User: What chemical problem does the DUF1484 domain-containing protein from Jeongeupia pose for a 64-residue minibinder?

Target: MTERHNPLSLTQLRAFTDVSELARETMDQLVGLLLALEALPDEAGRHMRSIARSARCELQLMHAEVDGLLGTVGVEGIQHA

Starting binder: VRLVRRRRRIARRQQRVLERVERLLAAAAHGPDGPSRMDEAIRALIREYDFARELIRILRDIIA

Here is the predicted structure of the unmutated complex.
């Protein structure tokens, strides 16, 4: 099947919206927990702070990816919503 | 219908995981089992991180 430039169906748009909201909620909660890990004193785990900082940096890239995908779908959905 | 029920179940699971992680971090800061509690908290966070990555894969699949 050749690639076609199709707008999402209503079912696909709803699924995309629901999943994107869950992803943002998950990432926001993870950021908070990772910041708490980064605040631990050195005696509790300097290694854990390094891992948490790295994971938080990767979450920023993931958040940007979700924003980009929402922008693509949101242009089609938001204009009519 | 299916997505709404699945989303509610996932949200409840997510809430329980986050509450568990908060408890484990508090225990790691003060208890004699601190290193073990920290390891448990990190493993729970890794699972939620992987879940977020899976959600992003689903978003890409819907668009593709």
């Amino acid at each position: 099947m050749t690639e076609r430039h199709n707008p999402l169906s209503l079912t696909q748009l709803r699924a995309f919206t629901d999943v994107s909201e869950l992803a943002r909620e998950t990432m926001d909660q993870l950021v908070g927990l990772l910041l708490a890990l980064e605040a631990l004193p050195d005696e509790a785990g300097r290694h854990m702070r390094s891992i948490a900082r790295s994971a938080r940096c990767e979450l920023q890239l993931m958040h940007a990816e979700v924003d980009g995908l929402l922008g693509t779908v949101g242009v089609e959905g938001i204009q009519h919503a | 219908v299916r997505l709404v029920r699945r989303r509610r179940r996932i949200a409840r699971r997510q809430q329980r995981v986050l509450e568990r992680v908060e408890r484990l971090l508090a225990a790691a800061a003060h208890g004699p089992d601190g290193p073990s509690r920290m390891d448990e908290a990190i493993r729970a966070l890794i699972r939620e991180y992987d879940f977020a990555r899976e959600l992003i894969r689903i978003l890409r699949d819907i668009i593709a």

Model: The site is a long helical surface rich in leucine, methionine and alanine, interspersed with acidic residues. The binder's two helices must cover oily patches while accommodating those charges. All structures and outcomes here are computed, not measured. Each step is compared with the reference, the best design so far.

User: The first step is L45Y/I56S. Binder L45 touches target L33, and I56 touches target M62, E65 and V66. Would dropping this variant mean missing a better binder?

Model: No, predicted binding declines, and no reliable pose emerges. Tyrosine may crowd one site, or serine may leave the other underfilled.

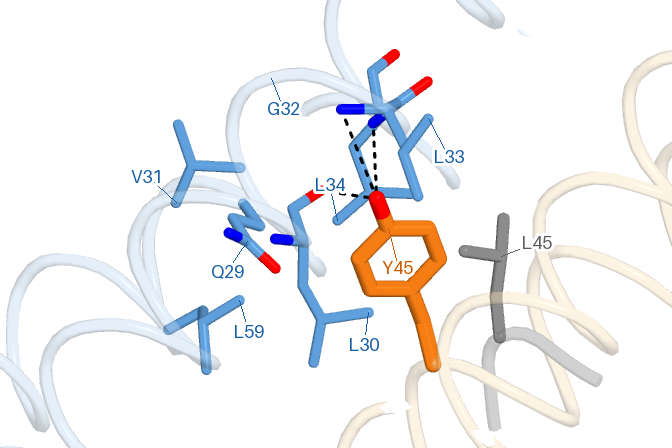
L45Y near target L30, L33 and L34, with old side chains gray, new ones orange and target residues blue. Only one of the repeated predictions is pictured each time, with dashes for its possible hydrogen bonds; the discussion ignores those that don't recur across predictions.

User: In Q14R/Y49H, Q14 hydrogen-bonds to target T26, while Y49 hydrogen-bonds to target E58 and rests against its L59 and M62. Is this a poorer binder?

Model: No, it is predicted to be about equivalent, and the reference stays. R14 only grazes T26. H49 keeps tyrosine's partners and adds a hydrogen bond to the backbone of target A55, so loss and gain may cancel.

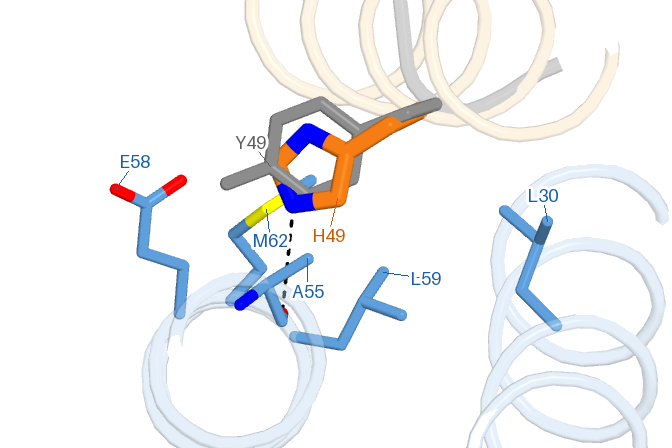
Y49H beside target A55, E58, L59 and M62.

User: Y49K/I62M replaces that tyrosine again, along with I62, which touches target L8, A15 and F16. Is affinity intact?

Model: Predicted affinity actually increases, making this the reference. K49 forms a salt bridge with target E58 and lies along A55, L59 and M62. Binder M62 keeps target A15 and F16. Lysine's greasy stem and charged tip plausibly suit this mixed patch, though neither substitution is isolated.

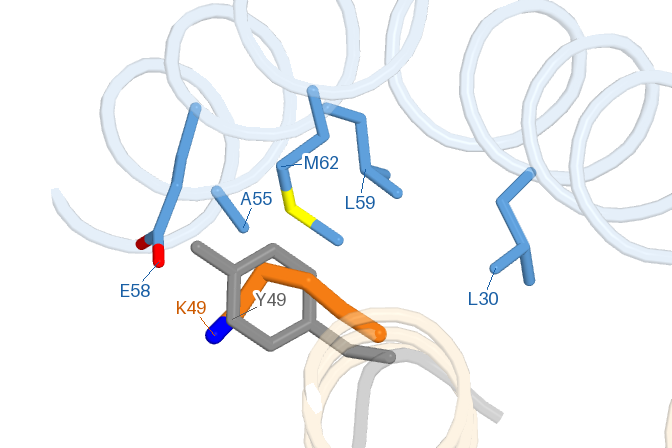
Y49K beside target A55, E58, L59 and M62.

User: With A11N/E48K, A11 grazes target L22 and E48 leans on target L30. Does it bind more tightly?

Model: No, predicted binding is far weaker, with no dependable pose. Asparagine puts a polar group beside leucine and is a poorer helix former, while lysine reverses a charge on an arginine-rich binder. Either could be responsible.

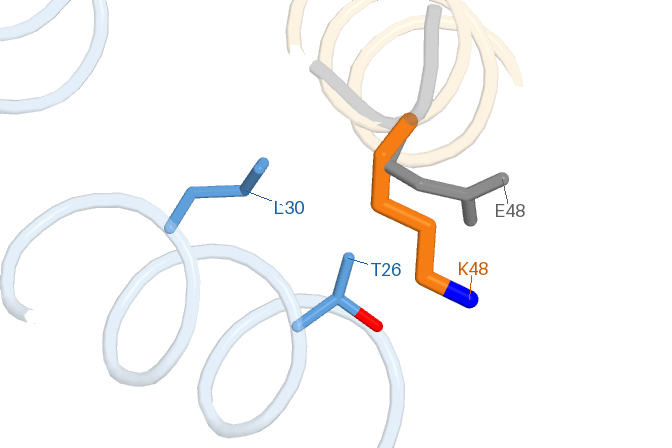
E48K near target T26 and L30.

User: Next is I46V/K49R. I46 skims target I51 and A55, and K49 pairs with target E58. Would skipping it lose anything?

Model: No, modelled binding declines. R49 retains the salt bridge but stops packing on A55, and the shorter V46 no longer reaches I51. Thinner nonpolar coverage may explain why preserving the charge is insufficient.

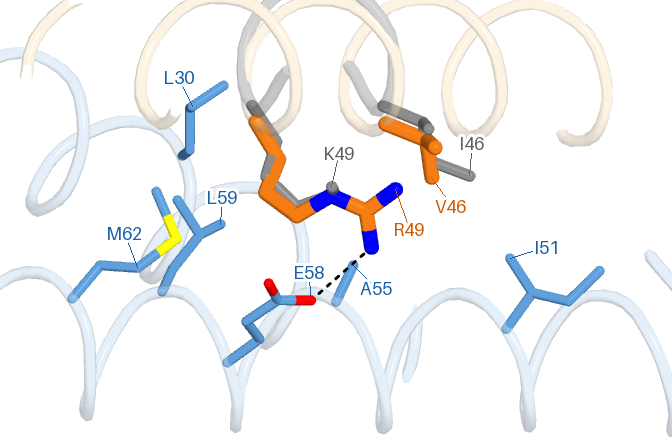
K49R and I46V near target I51, A55 and E58.

User: For E22K/L45Q, E22 brushes target L33, while L45 now nestles against target L30, L33 and L34. Is the variant poorer?

Model: Yes, far poorer in the prediction, and its placement is uncertain. Burying an amide among leucines is probably costly. Both tyrosine and glutamine at 45 accompany declines, suggesting a preference for aliphatic chains, although each comes with another substitution.

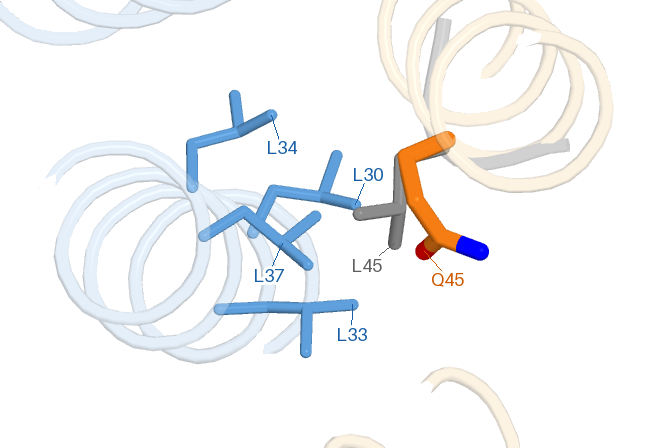
L45Q among target L30, L33, L34 and L37.

User: In L59M/R60Y, binder L59 sits against target F16, V19, S20, V66 and L69, and R60 forms a salt bridge with target E65. Does affinity hold?

Model: Yes, predicted affinity is about the same, so the reference stands. M59 keeps all those neighbors. Y60 hydrogen-bonds to E65 and packs on L69, as arginine's stem does. Each replacement seems to do much the same job as the original.

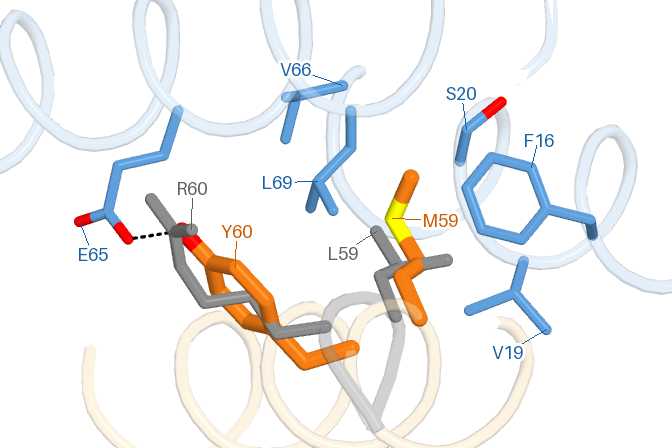
L59M and R60Y near target F16, V19, E65 and L69.

User: P35E/L59R changes the same leucine, plus P35, which has slight contact with target E43. Is binding tighter?

Model: No, it is computed to be far weaker, without a trustworthy pose. Arginine would bring charge into a mostly oily pocket, and E35 could repel E43.

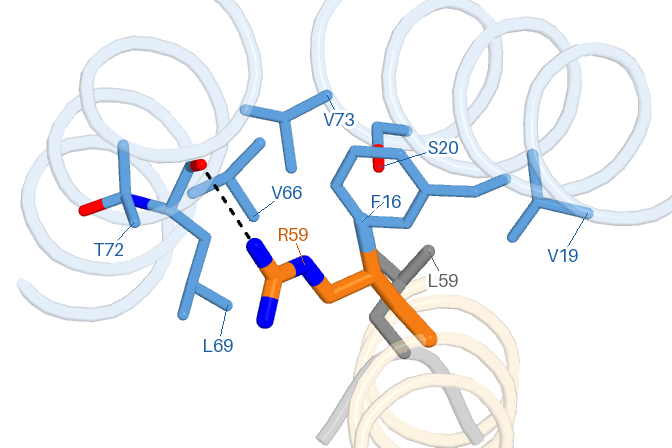
L59R near target F16, V19, V66 and L69.

User: L3M/L59E puts the opposite charge there and replaces L3, which touches target A15. Would I miss a better binder by omitting it?

Model: No, predicted binding declines. M3 shifts to target V19. E59 hydrogen-bonds to target S20, including its backbone, but loses V66 and L69. Those bonds probably cannot repay the cost of removing a carboxylate from water.

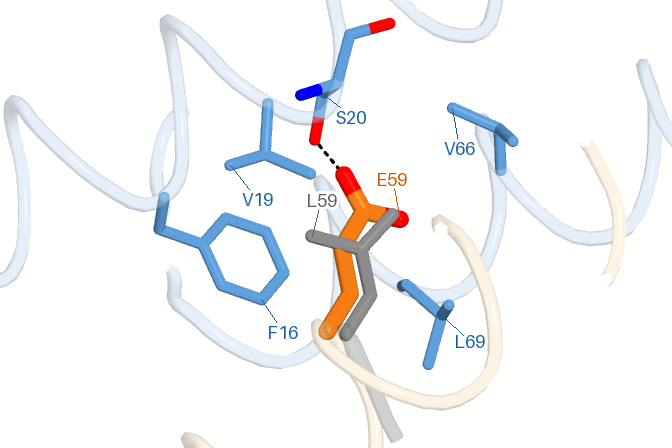
L59E near target S20, V66 and L69.

User: A52V/L59M returns to methionine in that pocket and enlarges binder A52, which just reaches target M27 and M62. Is it poorer?

Model: No, it is a better predicted binder and becomes the reference. V52 packs against target A23, T26, M27 and M62, while M59 keeps leucine's partners except V66. Valine filling spare room is the likelier cause, since L59M makes little difference alongside R60Y, but that remains an inference.

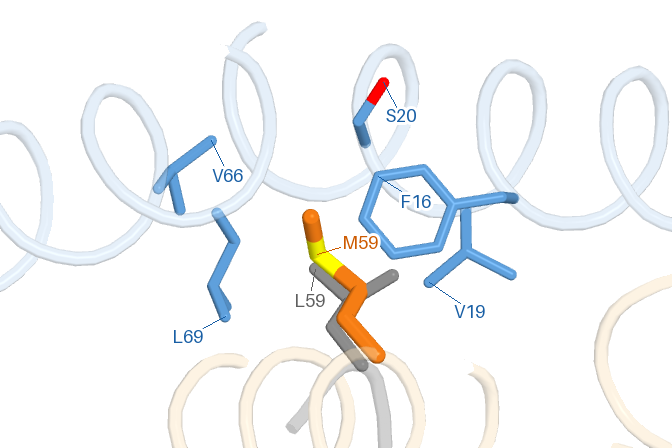
L59M near target F16, V19, S20 and L69.

User: In A29V/I56Y, A29 grazes target L40, and I56 still touches target M62, E65 and V66. Is affinity preserved?

Model: No, predicted affinity drops sharply. V29 packs on L40, and Y56 hydrogen-bonds to E65 and reaches L69, but leaves M62. Binder L18 and I42 also lose target L33 and I51, respectively. The ring may disturb the fit. Together with the serine variant, this hints that 56 needs a medium-sized hydrophobe.

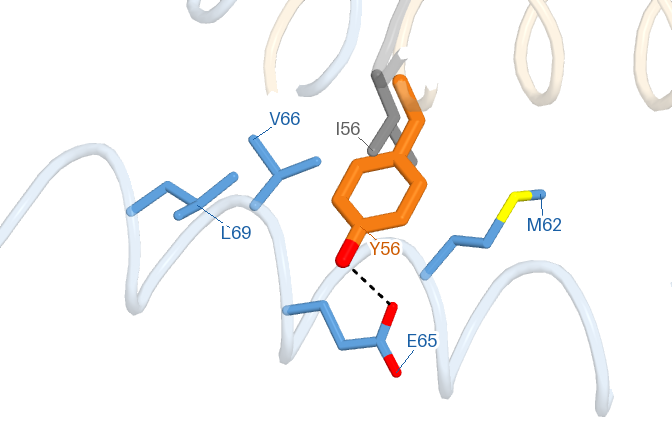
I56Y near target M62, E65, V66 and L69.

User: R7F/R53N replaces two arginines. R7 forms salt bridges with target D18 and E21, while R53 pairs with target E58 and touches its M62. Does this bind more tightly?

Model: Yes, according to the prediction, and it is the new reference. F7 lies against target D18 and L22, and N53 keeps M62. The lost salt bridges may be worth little if exposed to water, whereas phenylalanine can bury nonpolar surface. The separate contributions are unknown.

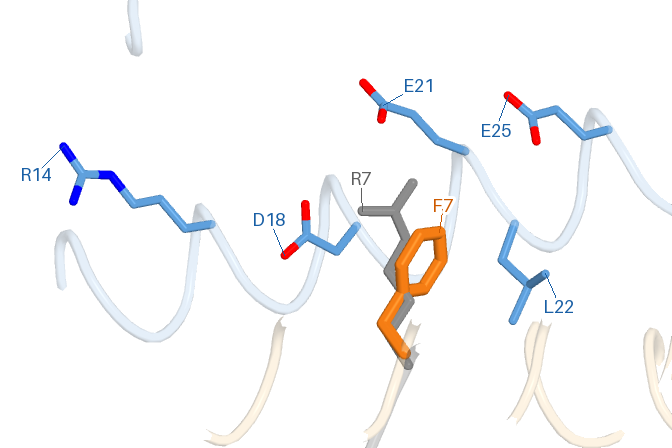
R7F near target D18, E21 and L22.

User: F7H/A41N changes that ring and A41, which lightly touches target L37. Would discarding it forfeit a better binder?

Model: No, predicted binding falls steeply, and no convincing pose remains. Both substitutions add polarity beside target leucines, which could discourage burial.

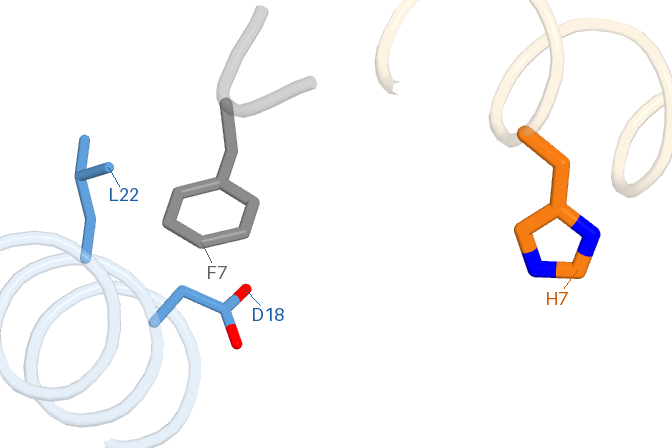
F7H near target D18 and L22, with the variant overlaid on the earlier design's pose.

User: For L55M/A64V, L55 touches target V19, L22 and A23, while the terminal A64 has no consistent partner. Is this one poorer?

Model: No, it is roughly equivalent in the prediction, and the reference is unchanged. M55 keeps only A23, and V64 brushes target H5. Other contacts shift both ways, and they do not clearly explain the tolerance.

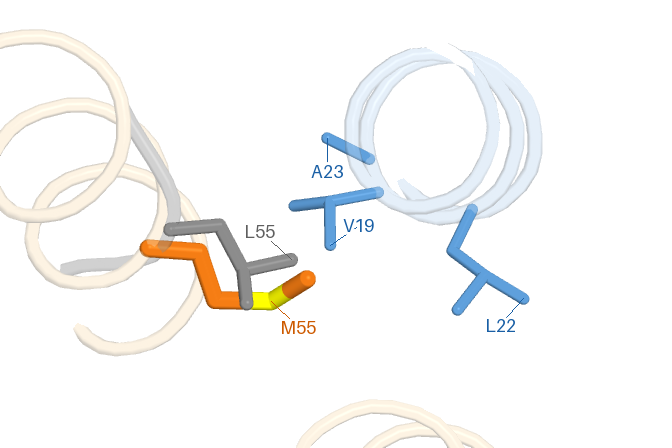
L55M beside target V19, L22 and A23.

User: In Q14M/I63A, Q14 hydrogen-bonds to target T26, and I63 meets target F16, L69, T72 and V73. Does affinity survive?

Model: No, computed affinity drops greatly, leaving the pose uncertain. Alanine probably cannot fill isoleucine's place. Methionine also forfeits the hydrogen bond, but the earlier Q14R variant loses it with little predicted change, so I suspect I63A more.

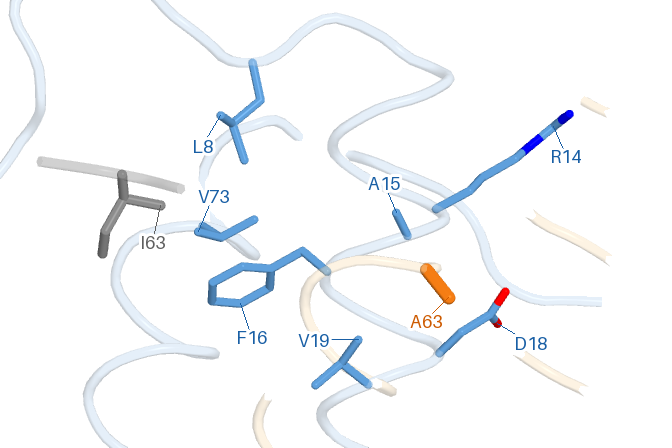
I63A near target L8, F16 and V73, with the variant overlaid on the earlier design's pose.

User: With L25E/D39E, L25 rests on target L37 and D39 skims target M48. Is binding any tighter?

Model: No, it is predicted to be much weaker. E25 touches target A36 and L37, and E39 packs on M48, while binder F7, I10 and Q14 lose packing. The new contacts likely force charge against nonpolar surface, particularly at 25.

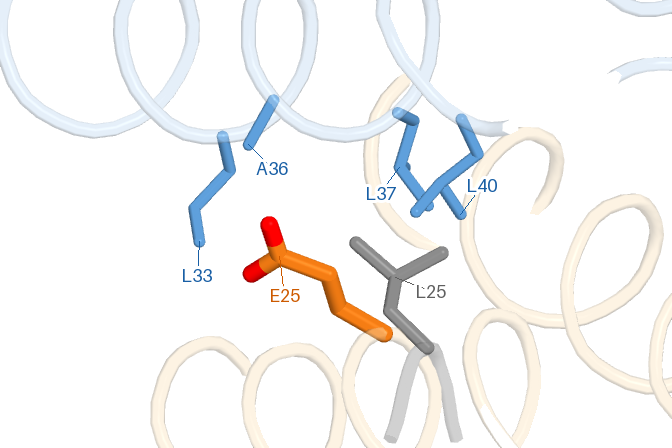
L25E near target L33, A36, L37 and L40.

User: In L3W/P35R, L3 touches target A15, and P35 now touches target A44. Would leaving it out mean missing a better binder?

Model: Yes, keep it: predicted binding improves, and it becomes the reference. W3 stays on A15, while R35 touches A44 and extends to target M48. Binder A11, L25 and I46 gain packing, though I10 and Q14 lose some. Larger side chains may cover the ends of the site better, but neither can be credited alone.

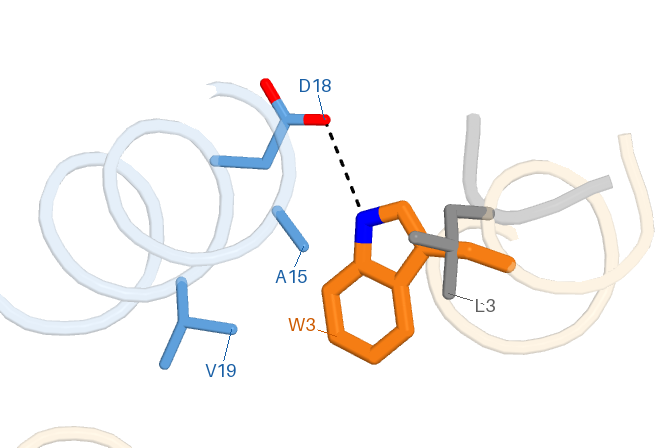
L3W near target A15, D18 and V19.

User: Which design is best overall?

Model: That last reference, which carries Y49K/I62M, A52V/L59M, R7F/R53N and L3W/P35R. Its modelled interface is confident, and it is predicted to bind far better than the start.

Final binder: VRWVRRFRRIARRQQRVLERVERLLAAAAHGPDGRSRMDEAIRALIREKDFVNELIRIMRDMIA

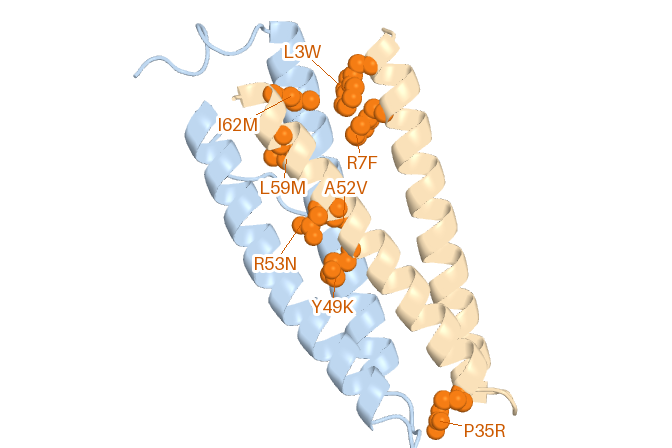
The final complex, with the target pale blue, the binder pale orange and side chains that differ from the start as orange spheres.

User: What does this target want from a binder?

Model: The predictions favor a continuous hydrophobic face, mostly on the binder's second helix. M38 and I42 cover target L37 and M48, L45 fits target L30, L33 and L34, and V52 fills the space by target A23 and M27. Further along, aliphatic or methionine side chains at 55, 56, 59, 62 and 63 cover the region around target F16, V19 and V66.

On the first helix, the favored design has aromatics at 3 and 7, facing target A15 and V19, and aliphatic residues at 18, 21 and 25 against target L33. Polar partners suit the acidic spots: lysine or a hydrogen-bonding ring at 49 for target E58, and arginine or tyrosine at 60 for target E65.

The predictions disfavor charge at 25 or 59, tyrosine or glutamine at 45, serine or tyrosine at 56, alanine at 63, and asparagine at 11 or 41. Since every step pairs two substitutions, these preferences are inferred, but they consistently argue against trading snug nonpolar packing for a buried polar group.